Nanobody variants against a Ruminococcus GNAT family acetyltransferase

The target is a GNAT family acetyltransferase from Ruminococcus.

Target sequence: MRKNPASEVYDIPQYTYFEFGNTFTGSYGKLSYKIIPGENFTVQIWHSRLCSELADIEEEQTYPMTEDGFHEMLRWLETKAPTGK

Starting nanobody: DVQLVESGGGLVQPGGSLRLSCAASGFTFSSYNMGWFRQAPGKEREFIGAISYLNGNAYYAVSEKGRFTISRDNSKNTLYLQMNSLRPEDTAVYYCAALSGGYDPGYEGYDIAYWGQGTLVTVSS

Here is the predicted structure of the unmutated complex.
């Protein structure tokens, strides 16, 4: 777990990490996700331990490349978190 | 042939201001994250800050504390460093740099593709 994650659920870097063109891949249980910055954020999810290049992407969403869009993306991704203890 | 050429350095009194320019050629300037560094005599090269190619937002090292502003003008292939409230401790050779990839502000991670030649800034009475 990073010291200051941008999400209460996921170990995701802050918006400034993505502003510099960095992609990020992570997981939470069986859920895997990839966040790609650009003209817009692209977020992809799938359920396996395969990397995104080998996995069938199950859902893909885009959000504005802004701090507000980043937080909208995180809220959406939080709805995908596995439920249960 | 890639070139990064700094200019605008010189002698300035404490409390003064100075604006450095870095003219870029030989690569697609608008596609690179850019940074400013400095090296004082007898010290390691120090990161000042970086500016994103995606949105032009800048991130600064904590030690500069709001005295410096990084900007870029992609139409002129030029990077700028505005330095205010200068102190003798700011005396250094200042370098611009093109980052070879992303920059991680959380871990201060970066790699450098190209370095500039440097310009000397001397802050003294």
């Amino acid at each position: 777990m990073r010291k200051n994650p941008a999400s209460e659920v996921y170990d995701i870097p802050q918006y400034t990490y993505f502003e510099f063109g960095n992609t990020f891949t992570g997981s939470y249980g069986k859920l895997s996700y990839k966040i790609i910055p650009g003209e817009n954020f692209t977020v992809q999810i799938w359920h396996s331990r395969l990397c995104s290049e080998l996995a069938d992407i199950e859902e893909e969403q885009t959000y504005p490349m802004t701090e507000d869009g980043f937080h909208e993306m995180l809220r959406w991704l939080e709805t995908k978190a596995p439920t249960g203890k | 042939d890639v070139q990064l050429v700094e200019s605008g350095g010189g002698l300035v009194q404490p409390g003064g201001s100075l604006r450095l320019s870095c003219a870029a050629s030989g690569f697609t300037f608008s596609s690179y994250n850019m940074g400013w560094f400095r090296q004082a005599p007898g010290k390691e090269r120090e990161f000042i800050g970086a500016i994103s190619y995606l949105n032009g937002n800048a991130y600064y090292a904590v030690s500069e504390k709001g005295r410096f502003t990084i900007s870029r003008d992609n139409s002129k292939n030029t990077l700028y460093l505005q330095m205010n409230s200068l102190r003798p401790e700011d005396t250094a050779v200042y370098y611009c740099a093109a980052l070879s990839g992303g920059y991680d502000p959380g871990y201060e991670g970066y790699d450098i593709a190209y370095w500039g030649q440097g310009t000397l800034v001397t802050v003294s009475s």

Every structure and outcome here reflects a computed prediction of the interface, not a laboratory measurement.

Consider Gly106→Glu, in the binder's CDR3. Relative to the starting design, predicted affinity is raised. Glycine has no steady contact with the target, whereas glutamate forms a salt bridge with target Arg2, hydrogen bonds to the backbone of Lys3 and Asn4, and rests against Lys3. Binder Asp104 also gains a salt bridge to Arg2, and binder Tyr107 settles against that arginine. The added acid appears to anchor the target's basic N-terminal stretch, and this mutant becomes the incumbent.

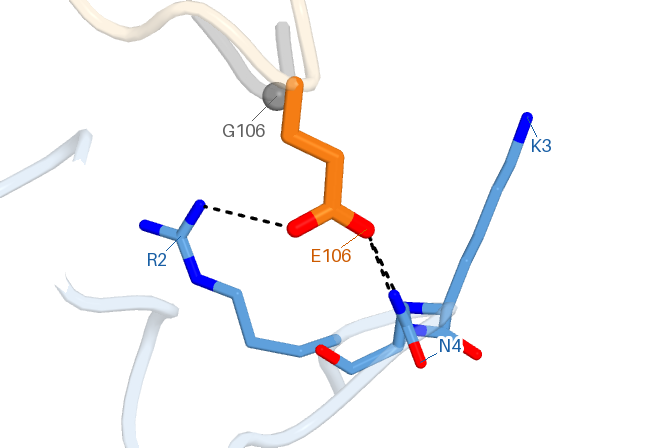
Gly106→Glu with target Arg2, Lys3 and Asn4, showing the old residue in gray, the new one in orange and the target's residues in blue. Only one of the repeated predictions is pictured each time, with dashes for its possible hydrogen bonds; the description keeps to bonds found in a majority of the models.

The Asn57→Tyr mutant, in CDR2, is predicted to bind far less strongly than the incumbent. Asparagine hydrogen bonds to target Glu19, while tyrosine lies against Thr16, Glu19 and Phe20 without making that bond. Broader contact seems a poor exchange for a well-placed polar group, and Asn57 stays.

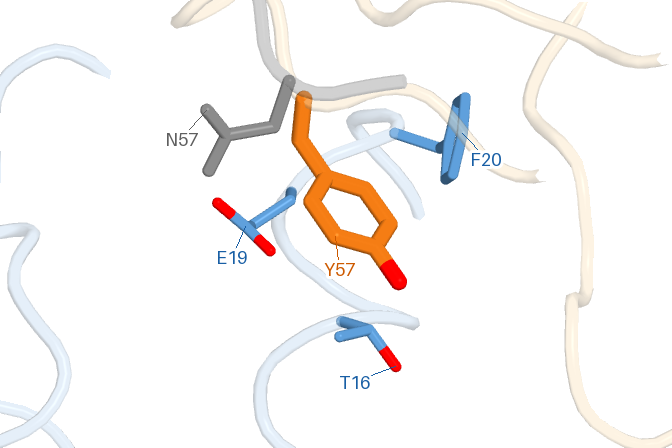
Asn57→Tyr with target Thr16, Glu19 and Phe20.

As a result of Gly102→Asn, in CDR3, predicted affinity decreases. Glycine only grazes target Phe20 and Asn22. Asparagine makes fuller contact with Asn22, but binder Tyr107 loses its contact with target Arg2. A side chain here may shift the rest of the loop, and the glycine is kept.

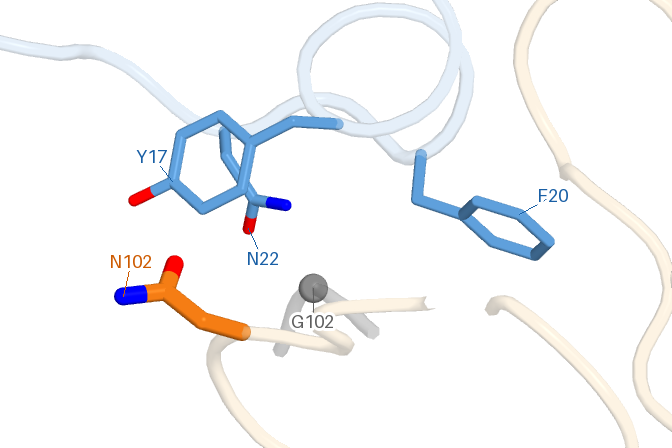
Gly102→Asn with target Tyr17, Phe20 and Asn22.

Versus the incumbent, Leu54→Tyr in CDR2 is predicted to bind worse. Leucine sits against target Glu19 and Gly38, while tyrosine instead reaches Met65 and hydrogen bonds to its backbone. Meanwhile binder Asn55 loses its packing against target Glu19, as does binder Tyr59 against target Phe20. The larger ring seems to gain its new partner at its neighbours' expense, so leucine remains.

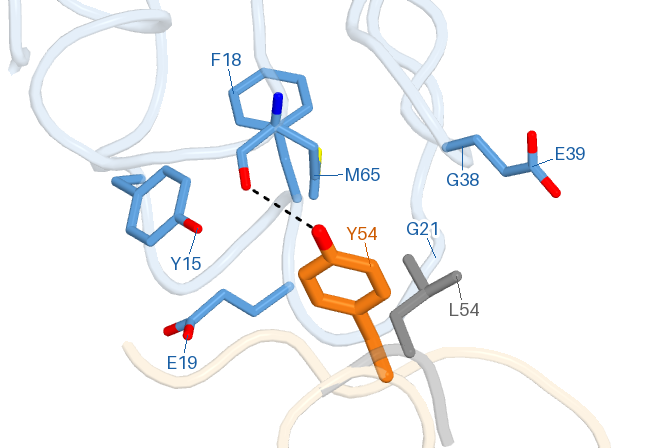
Leu54→Tyr with nearby target residues, including Glu19, Gly38 and Met65.

Carrying Ala50→Ser in CDR2, the nanobody is expected to be a far weaker binder than the incumbent. The alanine methyl touches target Phe20. The serine mutant cannot be placed reliably on the target, so its contacts are unknown. One possibility is that a hydroxyl is poorly tolerated in a tight, nonpolar spot beside the ring. Alanine is retained.

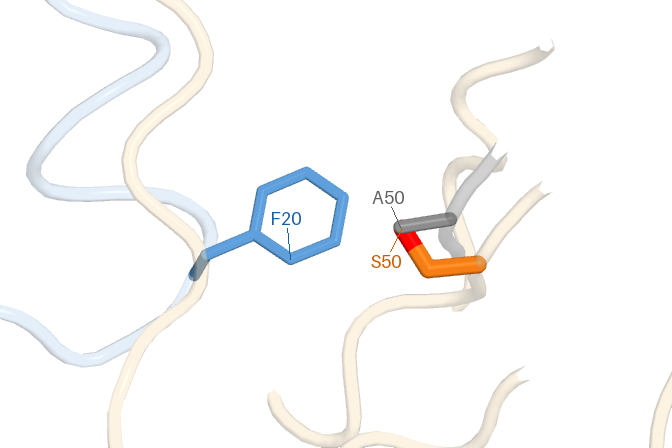
Ala50→Ser with target Phe20.

Following Asn55→Ser in CDR2, the target is predicted to be bound about as well as by the incumbent. Both side chains hydrogen bond to target Glu19 and lie against it, so a small hydroxyl can apparently stand in for the amide. With no clear gain, the incumbent is unchanged.

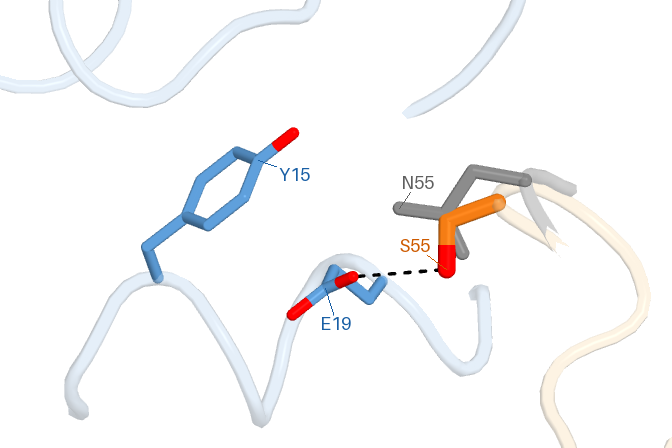
Asn55→Ser with target Tyr15 and Glu19.

Consider Glu106→Asp, in CDR3. Relative to the incumbent, predicted affinity is lowered. Aspartate keeps the salt bridge with target Arg2 but gives up the backbone hydrogen bonds to Lys3 and Asn4 and the packing against Lys3. Binder Tyr107 also loses touch with Arg2. Since the charge is the same, the reach of glutamate's extra methylene probably matters, and Glu106 stays.

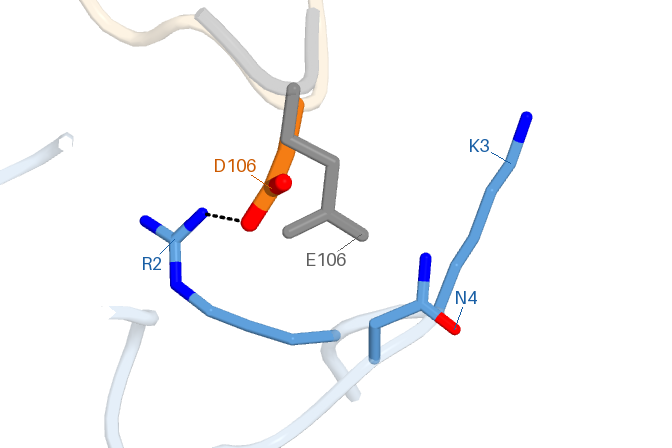
Glu106→Asp with target Arg2, Lys3 and Asn4.

The Tyr103→Asn mutant, in CDR3, is predicted to bind far less strongly. Tyrosine lies against target Phe20, and its backbone hydrogen bonds to target Asn22. The mutant gives no dependable model of the complex. Asparagine could in principle make the same backbone bond, which points to the missing aromatic ring as the likely cause. The change is dropped.

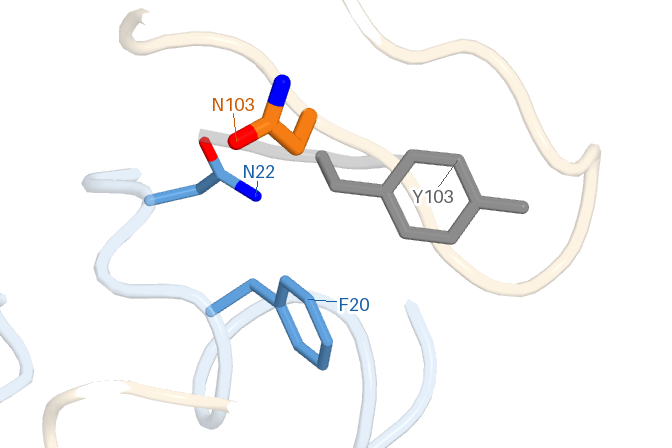
Tyr103→Asn with target Phe20 and Asn22.

As a result of Tyr59→Trp, in CDR2, computed affinity decreases. Tyrosine contacts target Phe20, and tryptophan keeps that contact while adding one with Thr16. These contacts do not explain the decline, though they show that touching more of the target need not help. Tyr59 is kept.

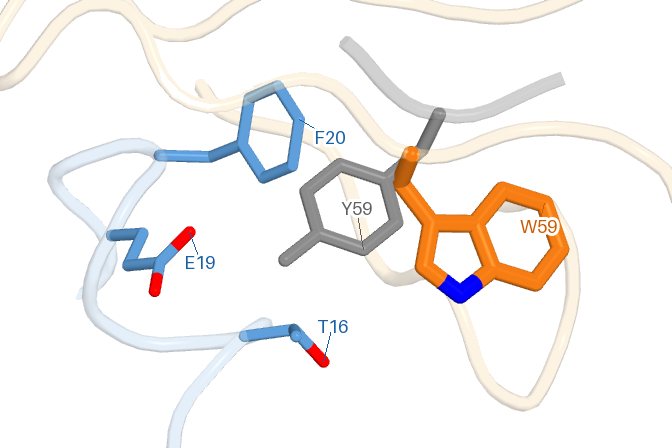
Tyr59→Trp with target Thr16, Glu19 and Phe20.

Versus the incumbent, Pro105→Gly in CDR3 is modelled as binding worse. Proline fits against target Thr16 and Phe20, which glycine merely brushes. Binder Asp104 and Glu106 both lose their salt bridges to target Arg2, and Glu106 loses its hydrogen bond to the backbone of target Lys3. Proline restricts the backbone where glycine frees it, so it probably holds the flanking acids in position as well as supplying contact. It stays in place.

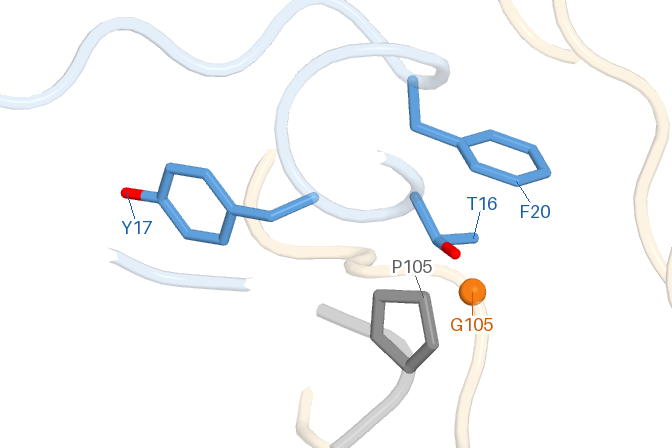
Pro105→Gly with target Thr16, Tyr17 and Phe20.

Carrying Asn33→Met in CDR1, the nanobody is predicted to be a much weaker binder than the incumbent. Asparagine both touches target Phe20 and hydrogen bonds to its backbone. The mutant's position on the target is too uncertain to read contacts from. Methionine is longer and lacks the amide, and either difference could be responsible. The incumbent stands.

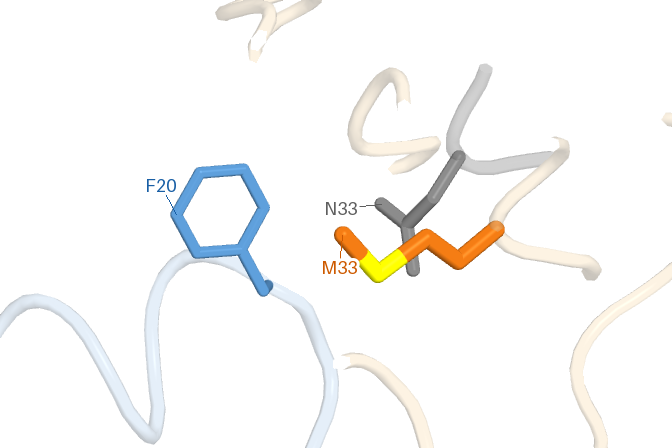
Asn33→Met with target Phe20.

Following Tyr103→Lys in CDR3, the target is expected to be bound far worse than by the incumbent. The contact with target Phe20 and the backbone bond to Asn22 give way to a glancing touch on Tyr17. Binder Gly102 picks up a backbone bond to Asn22, but binder Leu54 parts from target Gly38, binder Pro105 parts from target Phe20, and binder Glu106 loses its salt bridge to target Arg2. A flexible, charged chain in place of the ring seems to unsettle both CDR2 and CDR3, and it is not adopted.

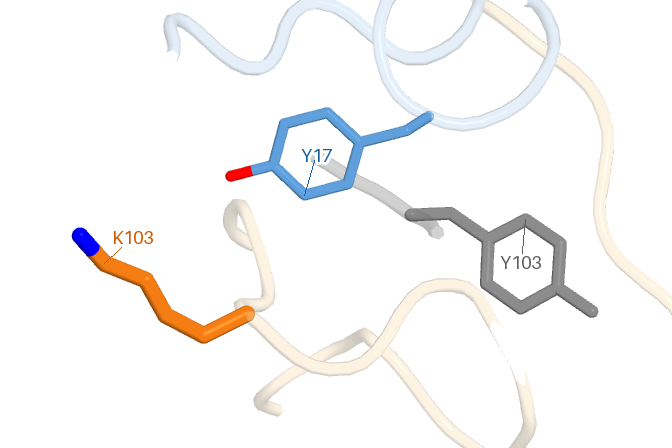
Tyr103→Lys with target Tyr17, the old binder laid onto the new pose.

Consider Asn33→Trp, in CDR1. Relative to the incumbent, predicted affinity is sharply lowered. As with methionine, no trustworthy bound arrangement emerges. The bulky indole plausibly cannot fit where asparagine reaches the backbone of target Phe20, and the change is set aside.

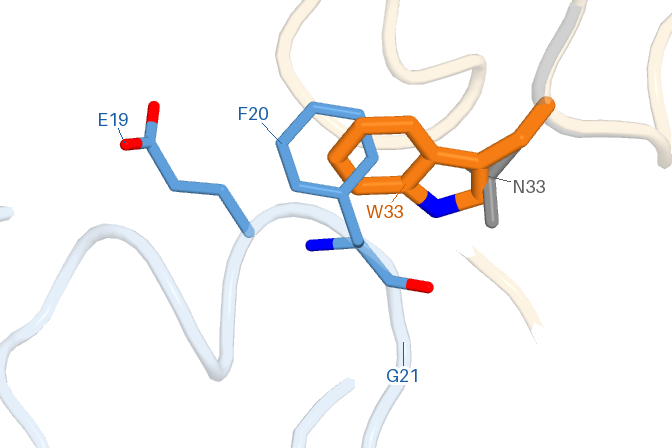
Asn33→Trp with target Glu19, Phe20 and Gly21, the mutant laid onto the earlier design's pose.

The Asn57→Leu mutant, in CDR2, is predicted to bind much less strongly. Leucine loses the hydrogen bond to target Glu19 and only skims Glu19 and Phe20, while binder Leu54 loses contact with target Gly38. Leucine is close to asparagine in size, so this result and the tyrosine one together suggest that the hydrogen bond is what counts here. Asn57 remains.

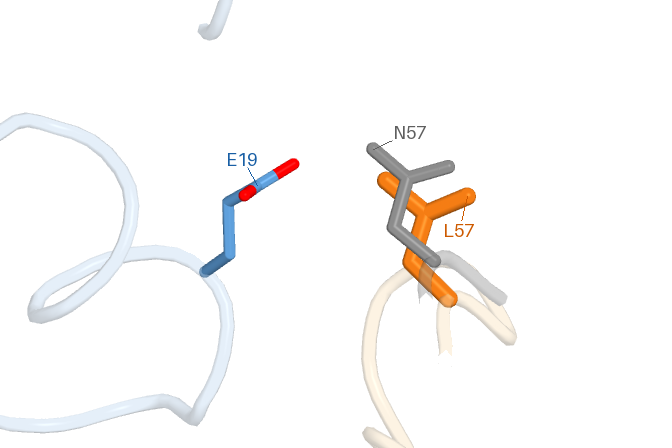
Asn57→Leu with target Glu19.

As a result of Asn55→Thr, in CDR2, predicted affinity increases. Threonine hydrogen bonds to target Glu19 and rests against it, just as asparagine and serine do, so the contacts do not account for the gain. Its branched side chain may hold the hydroxyl or the loop more steadily. This mutant, which also carries Glu106, becomes the incumbent.

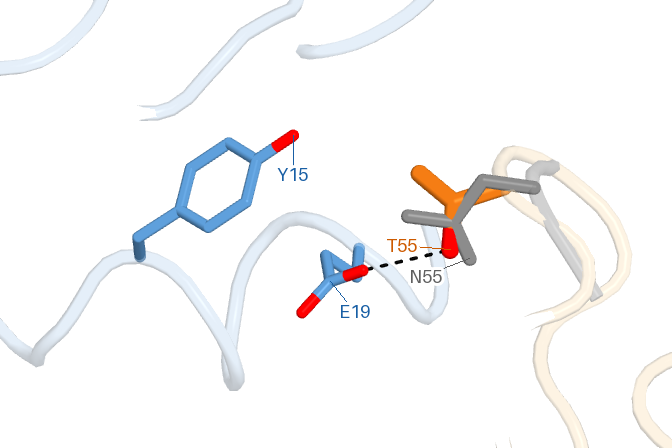
Asn55→Thr with target Tyr15 and Glu19.

Versus the new incumbent, Asn33→Pro in CDR1 is predicted to bind worse. Proline still touches target Phe20 but makes no hydrogen bond to its backbone. The setback is milder than those with methionine and tryptophan, which fits a site that needs both a compact residue and a polar group. Asn33 is kept.

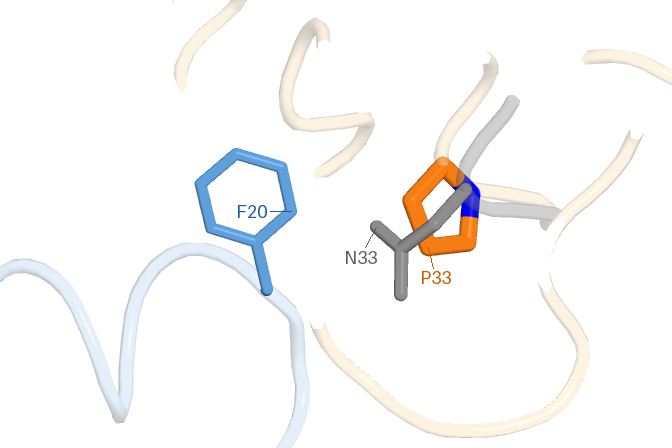
Asn33→Pro with target Phe20.

Carrying Tyr103→Phe in CDR3, the nanobody is expected to be a stronger binder than the incumbent. Phenylalanine preserves the contact with target Phe20 and the backbone hydrogen bond to Asn22. Binder Pro105 gains contact with target Tyr17, and binder Glu106 now lies against target Arg2, although binder Tyr59 loses its contacts with target Thr16 and Glu19, including a hydrogen bond to the latter. Alongside the asparagine and lysine mutants, this suggests that the ring is the useful part and the hydroxyl is dispensable. The change is carried forward.

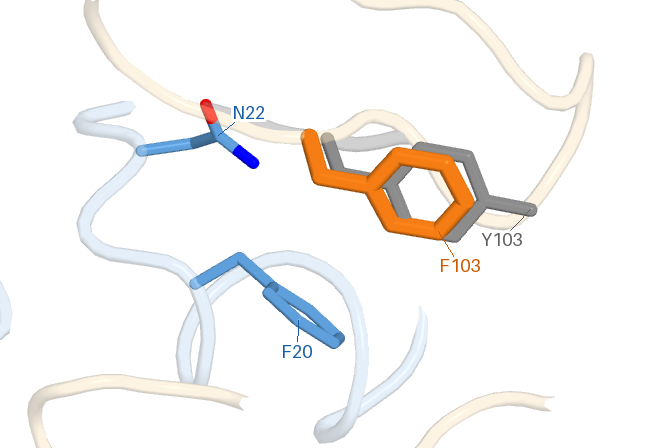
Tyr103→Phe with target Phe20 and Asn22.

The best design overall is Gly106→Glu + Asn55→Thr + Tyr103→Phe. It is predicted to bind far better than the starting nanobody, and its interface is modelled with moderate confidence.

Final sequence: DVQLVESGGGLVQPGGSLRLSCAASGFTFSSYNMGWFRQAPGKEREFIGAISYLTGNAYYAVSEKGRFTISRDNSKNTLYLQMNSLRPEDTAVYYCAALSGGFDPEYEGYDIAYWGQGTLVTVSS

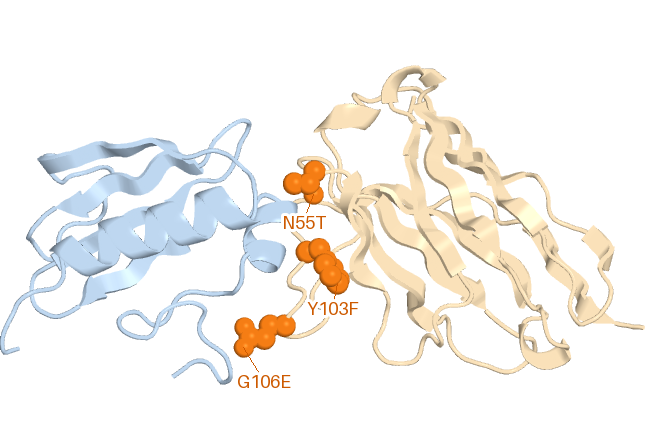
The whole final complex, with the target in pale blue, the binder in pale orange and the side chains that differ from the start as orange spheres.

The predictions favor a binder that surrounds target Phe20 with closely fitted side chains. That means an aromatic ring at binder position 103, with phenylalanine preferred to tyrosine, a small nonpolar alanine at 50, tyrosine over tryptophan at 59, and asparagine at 33 to bond with the target backbone. For neighbouring target Glu19, they favor short hydrogen-bonding residues in CDR2: asparagine at 57 and threonine at 55, with asparagine or serine at 55 a step behind. Binder Leu54 extends this patch to target Pro37 and Gly38. Binder Ser52 bonds to the backbone of target Glu19 and binder Tyr53 touches target Gly21, but alternatives at those positions are untested.

Toward target Arg2, the predictions favor an acid with the reach of glutamate at binder position 106, in a CDR3 that keeps Gly102 and Pro105. They count most heavily against removing the ring at 103, replacing Asn57 with a residue that loses its hydrogen bond, putting large hydrophobic residues at 33, and adding a hydroxyl at 50. They also disfavor proline at 33 and bulkier aromatics at 54 and 59, even though those larger rings reach new parts of the target.